The target is the phage gp6-like head-tail connector protein from an unclassified Gilliamella, possibly a single domain of it.

Target sequence: MIVDLEIMKQHLSIDNDLTIHDKLIKSYIQAAHKHIENELNSKIVTSSEQISECGSKKVIYFDESLRQAVYLIVTHWFENRGIISVGNNVNKLPMAVDVLLFPYREHFIG

Starting design, a nanobody, numbered sequentially along the chain: QVQLVETGGGLVQPGGSLRLSCTASGFTGSIILMTWYRQAPGKQRELVAVILSSDGRSNYTDSVRGRFTISRDNTKNMVYLQMNSLKPEDTAVYYCNVDGGTSWGQGTQVTVSS

The structures and the binding outcomes described here all come from a structure prediction model; none is a laboratory measurement.

## Design 1: I32->H

The parent here is the starting nanobody. Its I32 sits in CDR1 and lies against the target's E64, S65 and Q68, a mostly polar stretch of helix. The mutation replaces a greasy, branched side chain with a histidine, which is flatter and more polar.

By the model, this design is far less likely to bind than the parent, so I32 stays. The model doesn't settle on a placement for the mutant, so there are no new contacts to read. A likely reason is the loss of hydrophobic surface: although its neighbors are polar, the isoleucine seems to earn its place by nonpolar packing.

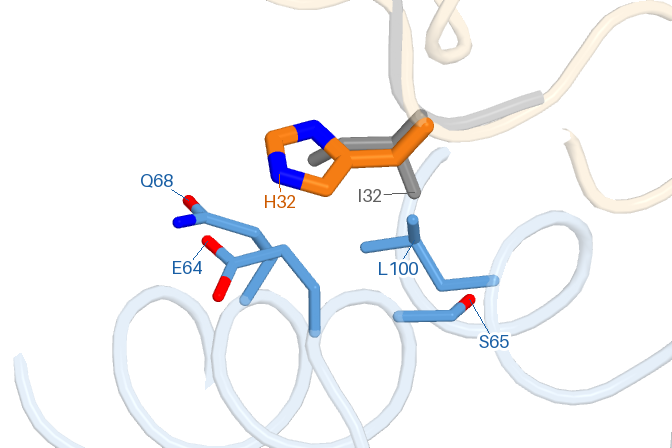
I32->H in close-up, with the old side chain gray, the new one orange and the target's E64, S65, Q68 and L100 blue; H32 is laid onto the parent's pose. Only one of the repeated predictions is pictured each time, with dashes for its possible hydrogen bonds; a bond that most other predictions lack is treated as absent in the text.

## Design 2: R57->G

R57 is in CDR2. In the parent, its long side chain rests on the target's P103 and Y104. Glycine removes that side chain altogether, taking away both its reach and its positive charge.

The mutation is predicted to be strongly damaging, and the parent is unchanged. No dependable arrangement of the complex comes out of the model, so it can't be said what G57 touches. The simplest inference is that glycine has nothing to offer P103 and Y104 in place of the arginine.

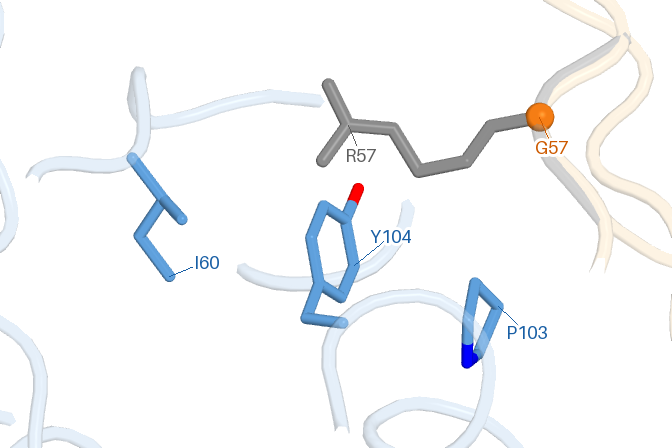
R57->G in close-up, laid onto the parent's pose, with the target's I60, P103 and Y104.

## Design 3: G100->R

G100 is in CDR3, next to the target's A96 and V99, and makes only slight contact with them. The mutation puts the largest positively charged side chain where there was none.

This design ranks far lower than the parent, and G100 is kept for now. The predicted pose is too uncertain to supply contacts for R100. Arginine is bulky and charged, while A96 and V99 are small to medium and nonpolar, so a poor match in both size and polarity probably contributes.

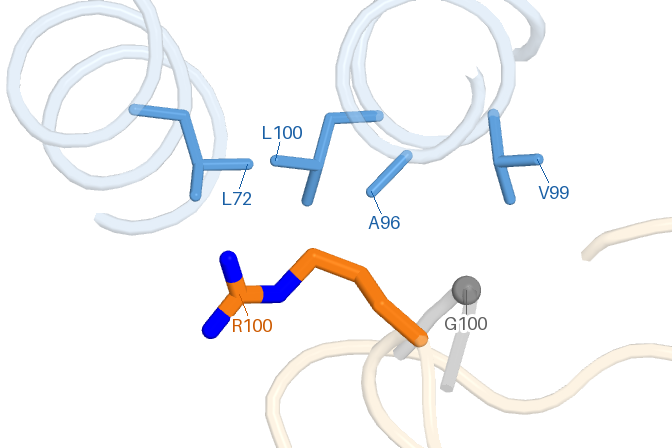
G100->R in close-up, beside the target's L72, A96, V99 and L100.

## Design 4: V50->M

V50, in CDR2, packs against the target's F102 and P103. Methionine is also hydrophobic, but it is longer and more flexible than valine, so this mutation changes size and shape more than polarity.

The model puts the design far below the parent, which carries on with V50. Once again, the mutant's position on the target is unresolved. Since the hydrophobic character is retained, the extra length is the likelier problem, perhaps because there is little spare room beside F102 and P103.

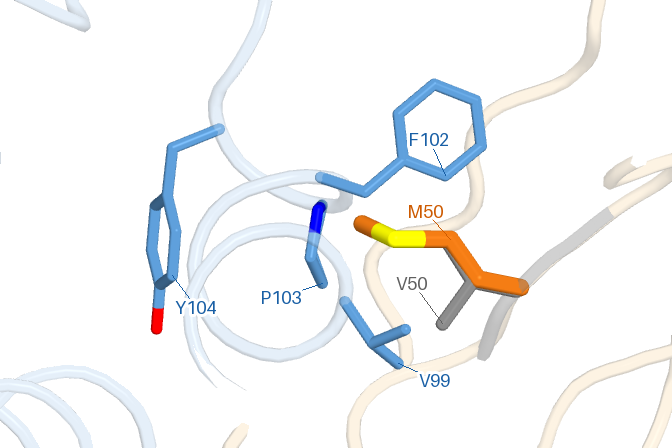
V50->M in close-up, laid onto the parent's pose, with the target's V99, F102, P103 and Y104.

## Design 5: G100->T

This mutation returns to G100 in CDR3, which still only grazes the target's A96 and V99. Threonine adds a small side chain with both a methyl and a hydroxyl group, and no charge.

The design is more likely to bind than the parent, by the model. G100->T is carried forward, and this design becomes the new parent.

T100 now packs against the target's A96 and L100. Elsewhere, the binder's framework residue R65 gains contact with the target's H107. A modest side chain probably fills space that glycine leaves open, without the bulk and charge that arginine brings.

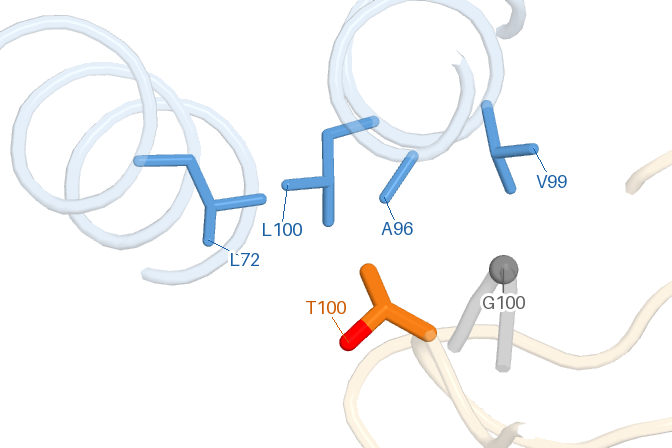
G100->T in close-up, with the target's L72, A96, V99 and L100.

## Design 6: N59->S

N59 is a CDR2 residue with two roles in the parent. Its side chain hydrogen-bonds to the target's backbone at F102 and R105, and it also packs on F102. Serine is still polar, but it is shorter.

The mutation is predicted to be highly damaging, and N59 remains in the parent. The model gives no reliable pose from which to judge S59. Serine can form hydrogen bonds too, so polarity alone doesn't seem to be enough; the shorter side chain may fail to reach what asparagine reaches.

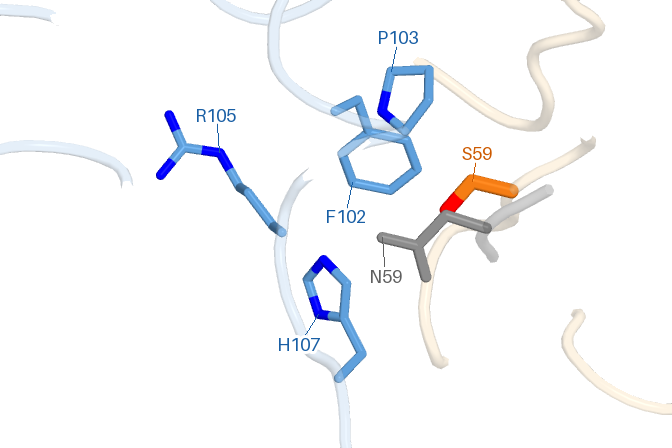
N59->S in close-up, with the target's F102, P103, R105 and H107.

## Design 7: L52->N

L52, also in CDR2, packs on the target's P103 and Y104. Asparagine is somewhat similar in size but polar, so the mutation exchanges hydrophobic contact for the chance of hydrogen bonds.

This design ranks lower than the parent, which keeps L52. Here the model does show new contacts: N52 hydrogen-bonds to the target's D63 and Y104. At the same time, the binder's D55 comes close to D63, placing two negative charges near each other. The new hydrogen bonds apparently don't make up for the lost hydrophobic packing and this added repulsion, though the two costs can't be separated.

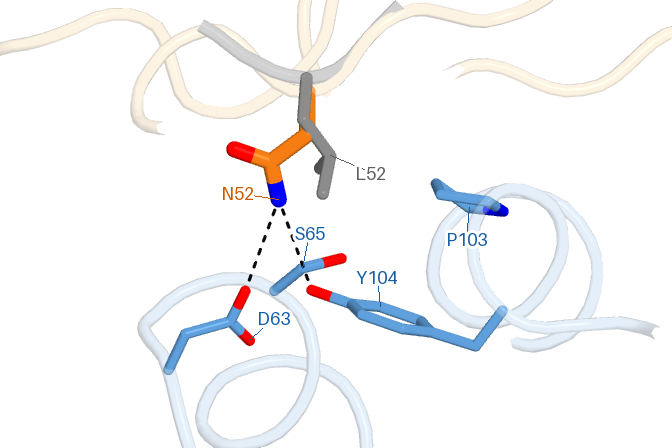
L52->N in close-up, with the target's D63, S65, P103 and Y104.

## Design 8: T100->N

The parent's T100 in CDR3 packs on the target's A96 and L100. Asparagine is slightly larger and more polar, and it lacks threonine's methyl group.

By the model, the design is less likely to bind than the parent, and T100 is retained. N100 still touches A96, but its other contact moves from L100 to V99. The contacts are similar in number and kind, so they explain the drop only in part. One plausible factor is that a more polar side chain suits these nonpolar neighbors less well.

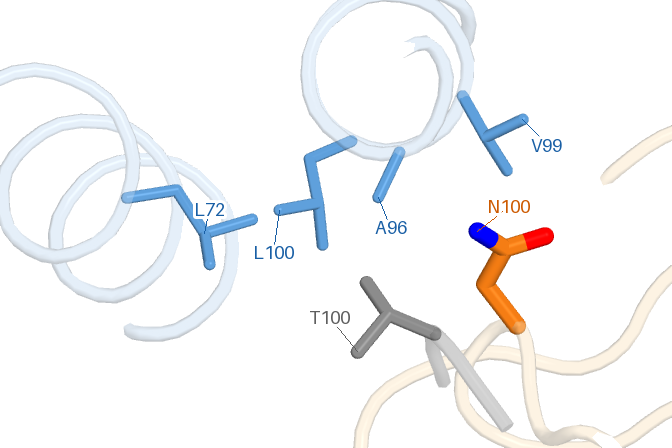
T100->N in close-up, with the target's L72, A96, V99 and L100.

## Design 9: R57->Y

R57 in CDR2 still lies over the target's P103 and Y104. Tyrosine is large and aromatic, which could in principle suit a proline and another tyrosine, but it has no positive charge.

The mutation is predicted to be severely damaging, and the parent keeps R57. The model finds no convincing pose for the mutant. Size and aromaticity evidently don't substitute for arginine here, which suggests that its charge or its flexible length matters.

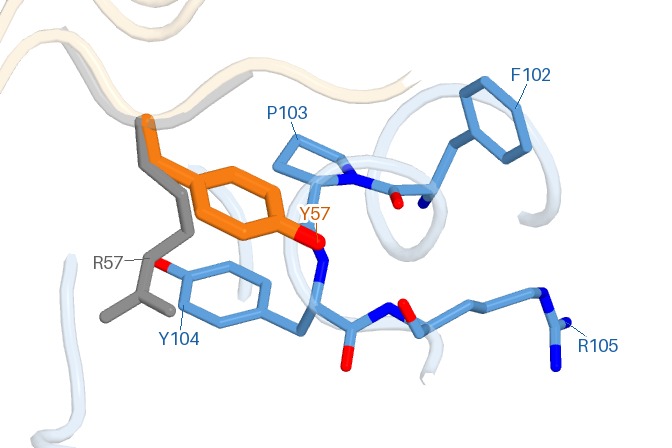
R57->Y in close-up, laid onto the parent's pose, with the target's F102, P103, Y104 and R105.

## Design 10: V50->K

V50 packs on the target's F102 and P103 from CDR2. Lysine brings a long side chain ending in a positive charge.

The design ranks far below the parent, so valine stays at position 50. Where K50 would sit is left unclear by the model. A charged group is a poor partner for F102 and P103, and lysine is also much longer than valine. Methionine, which is long but uncharged, fares badly here as well, so length may be the shared difficulty.

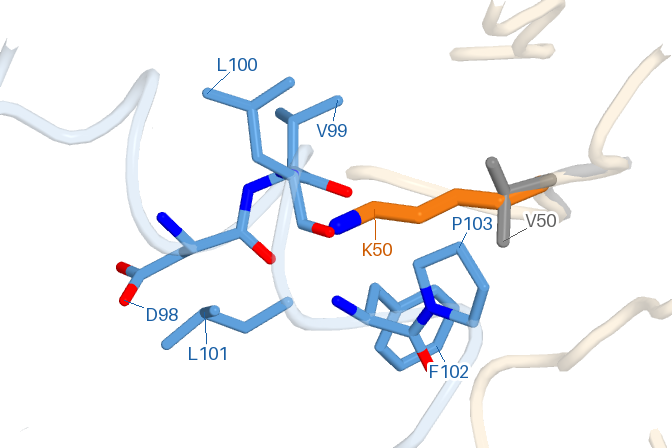
V50->K in close-up, laid onto the parent's pose, with the target's D98, V99, L100, L101, F102 and P103.

## Design 11: R57->L

In this mutation, the arginine that covers the target's P103 and Y104 becomes leucine. Leucine can still make hydrophobic contact, but it is shorter and uncharged.

By the model, this design is far less likely to bind, and R57 is kept in the parent. The prediction offers no trustworthy contacts for L57. Greasy surface alone doesn't appear to be what this position needs, in keeping with a role for arginine's charge, its length or both.

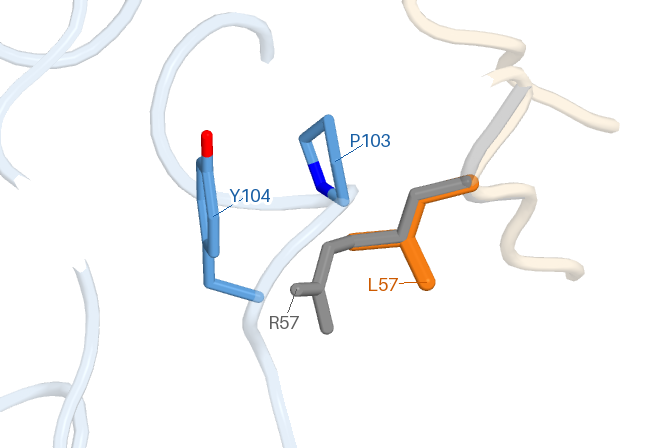
R57->L in close-up, laid onto the parent's pose, with the target's P103 and Y104.

## Design 12: L33->Q

L33, in CDR1, packs on the target's L100 in the current parent. Glutamine is of comparable size but polar, and it is able to hydrogen-bond.

The mutation is predicted to be damaging, though the complex still forms in the model, and the parent goes on with L33. Q33 hydrogen-bonds to the target's S65 and to the backbone of V99, and it still packs on L100. Meanwhile, the binder's N59 loses its packing on F102. The gains at position 33 seem not to cover the cost of a polar group beside L100 and the contact lost at N59.

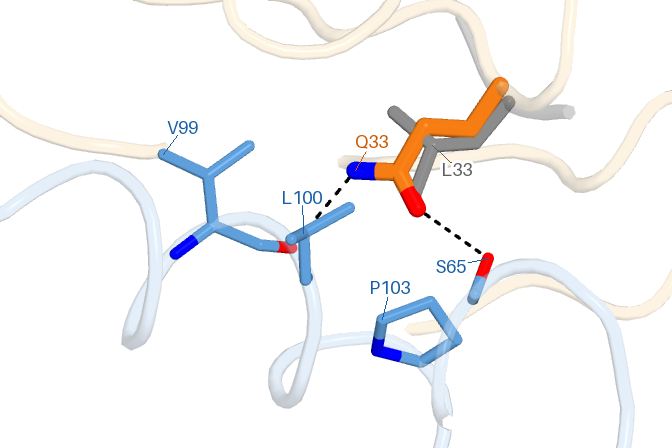
L33->Q in close-up, with the target's S65, V99, L100 and P103.

## Design 13: N59->L

The parent's N59 hydrogen-bonds through its side chain to the target's backbone at F102 and R105, and packs on F102. Leucine is close to asparagine in size, but it can't form those hydrogen bonds.

This design ranks far lower than the parent, and N59 is retained. The model can't place the mutant with any confidence. The loss of hydrogen bonding is the probable reason: leucine could still pack on F102, but it leaves the backbone groups without their partner.

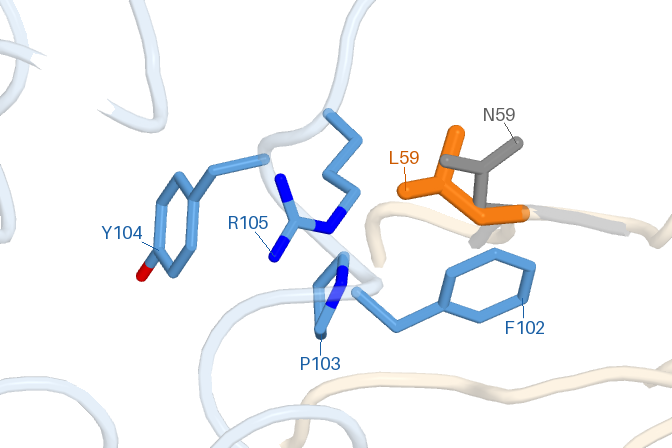
N59->L in close-up, laid onto the parent's pose, with the target's F102, P103, Y104 and R105.

## Design 14: D99->P

D99 is in CDR3, just before T100, and makes only marginal contact with the target's V99. Proline removes the negative charge and stiffens the binder's backbone.

The design is less likely to bind than the parent, by the model, and D99 stays. P99 itself gains packing on the target's L100, but the neighboring T100 loses its contacts with both A96 and L100. A rigid proline may shift the loop enough to give up more than it gains.

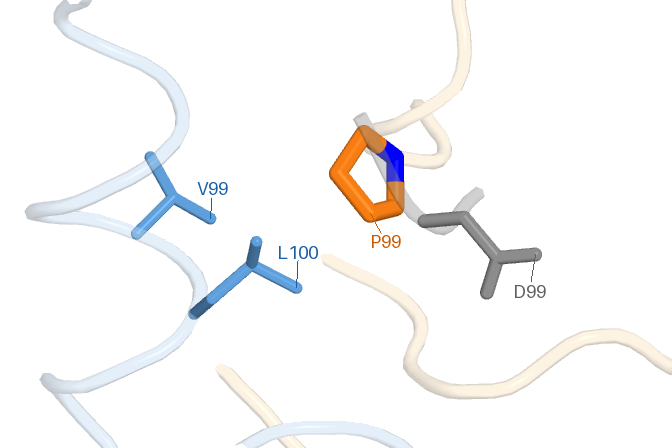
D99->P in close-up, with the target's V99 and L100.

## Design 15: L33->G

The mutation is again at L33 in CDR1, which packs on the target's L100. Glycine leaves no side chain at all.

It is predicted to be strongly damaging, and the parent still carries L33. No clear binding arrangement emerges for G33. The likely cause is the missing hydrophobic bulk next to L100; glutamine, which keeps some packing there, suffers a smaller drop.

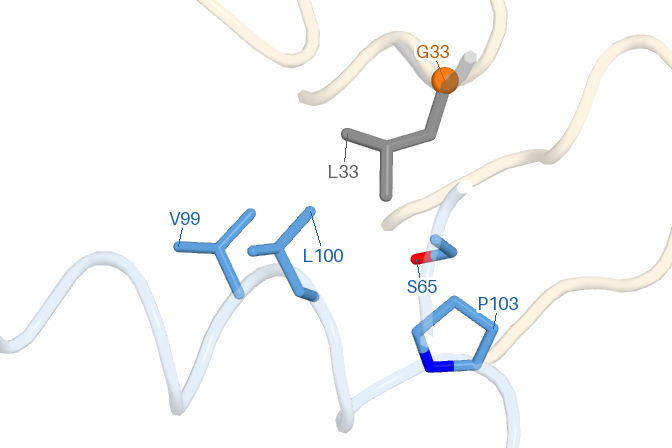
L33->G in close-up, laid onto the parent's pose, with the target's S65, V99, L100 and P103.

## Design 16: R57->F

R57 again gives way to an aromatic residue, this time phenylalanine. The arginine's contacts are the target's P103 and Y104; the newcomer is bulky, hydrophobic and uncharged.

The model ranks the design far below the parent, which keeps its arginine. F57 has no well-defined position in the prediction. Like glycine, tyrosine and leucine before it, phenylalanine lacks a positive charge, the feature that all four replacements are missing.

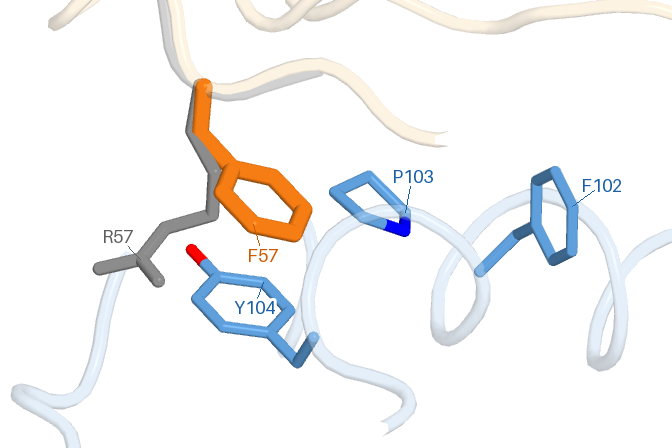
R57->F in close-up, laid onto the parent's pose, with the target's F102, P103 and Y104.

## Design 17: D55->N

D55 is in CDR2 and has no steady contact with the target. Asparagine is nearly the same size, so the main change is the removal of a negative charge.

The mutation is predicted to be advantageous: the design ranks higher than the parent and replaces it, now carrying both G100->T and D55->N.

N55 doesn't hold on to the target either. The visible change is at the binder's R57, whose side chain now hydrogen-bonds to the backbone of the target's P103 while giving up its packing on that residue. The contacts explain the gain only partly. Less repulsion from the target's acidic D63 and E64 is one possible reason.

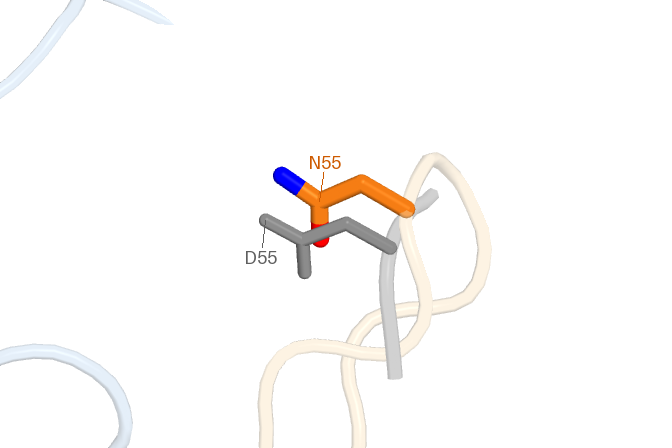
D55->N in close-up, with no target residue near enough to be drawn.

## The best design

Design 17 is the best overall. It differs from the starting nanobody by G100->T and D55->N, and the model ranks it far higher than the start, with moderate confidence in the interface.

Final sequence: QVQLVETGGGLVQPGGSLRLSCTASGFTGSIILMTWYRQAPGKQRELVAVILSSNGRSNYTDSVRGRFTISRDNTKNMVYLQMNSLKPEDTAVYYCNVDTGTSWGQGTQVTVSS

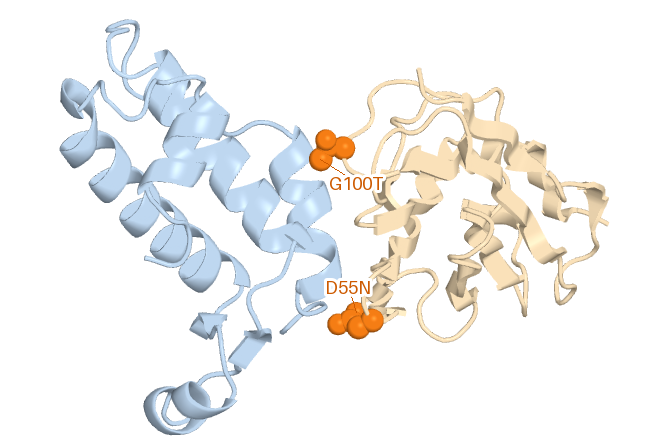
The whole final complex, with the target pale blue, the binder pale orange and the side chains that differ from the start shown as orange spheres.

## What this target wants from a binder

The predictions favor a mostly hydrophobic contact surface, with a few polar groups in exact places. L33 and L52 do best as leucine: polar replacements gain hydrogen bonds yet still rank lower. I32 appears to need its greasy side chain, though only histidine is tested there. V50 favors a compact hydrophobic residue against F102 and P103, as both longer side chains fail. L47 also packs on F102, but it is never varied.

Two polar positions look demanding. N59 favors asparagine, whose side chain bonds to the target's backbone; neither a shorter polar residue nor a greasy one replaces it. R57 favors arginine over glycine, leucine and both aromatics. Lysine is untested, so charge and shape can't be fully separated.

In CDR3, position 100 favors a small side chain such as threonine near A96 and L100. Glycine and asparagine rank lower, and arginine far lower. Proline at position 99 is best avoided, since it costs T100 its contacts.

Near the target's acidic D63 and E64, the predictions favor fewer negative charges on the binder, as D55->N suggests. That lesson rests on one mutation without direct contact, so it deserves the most caution.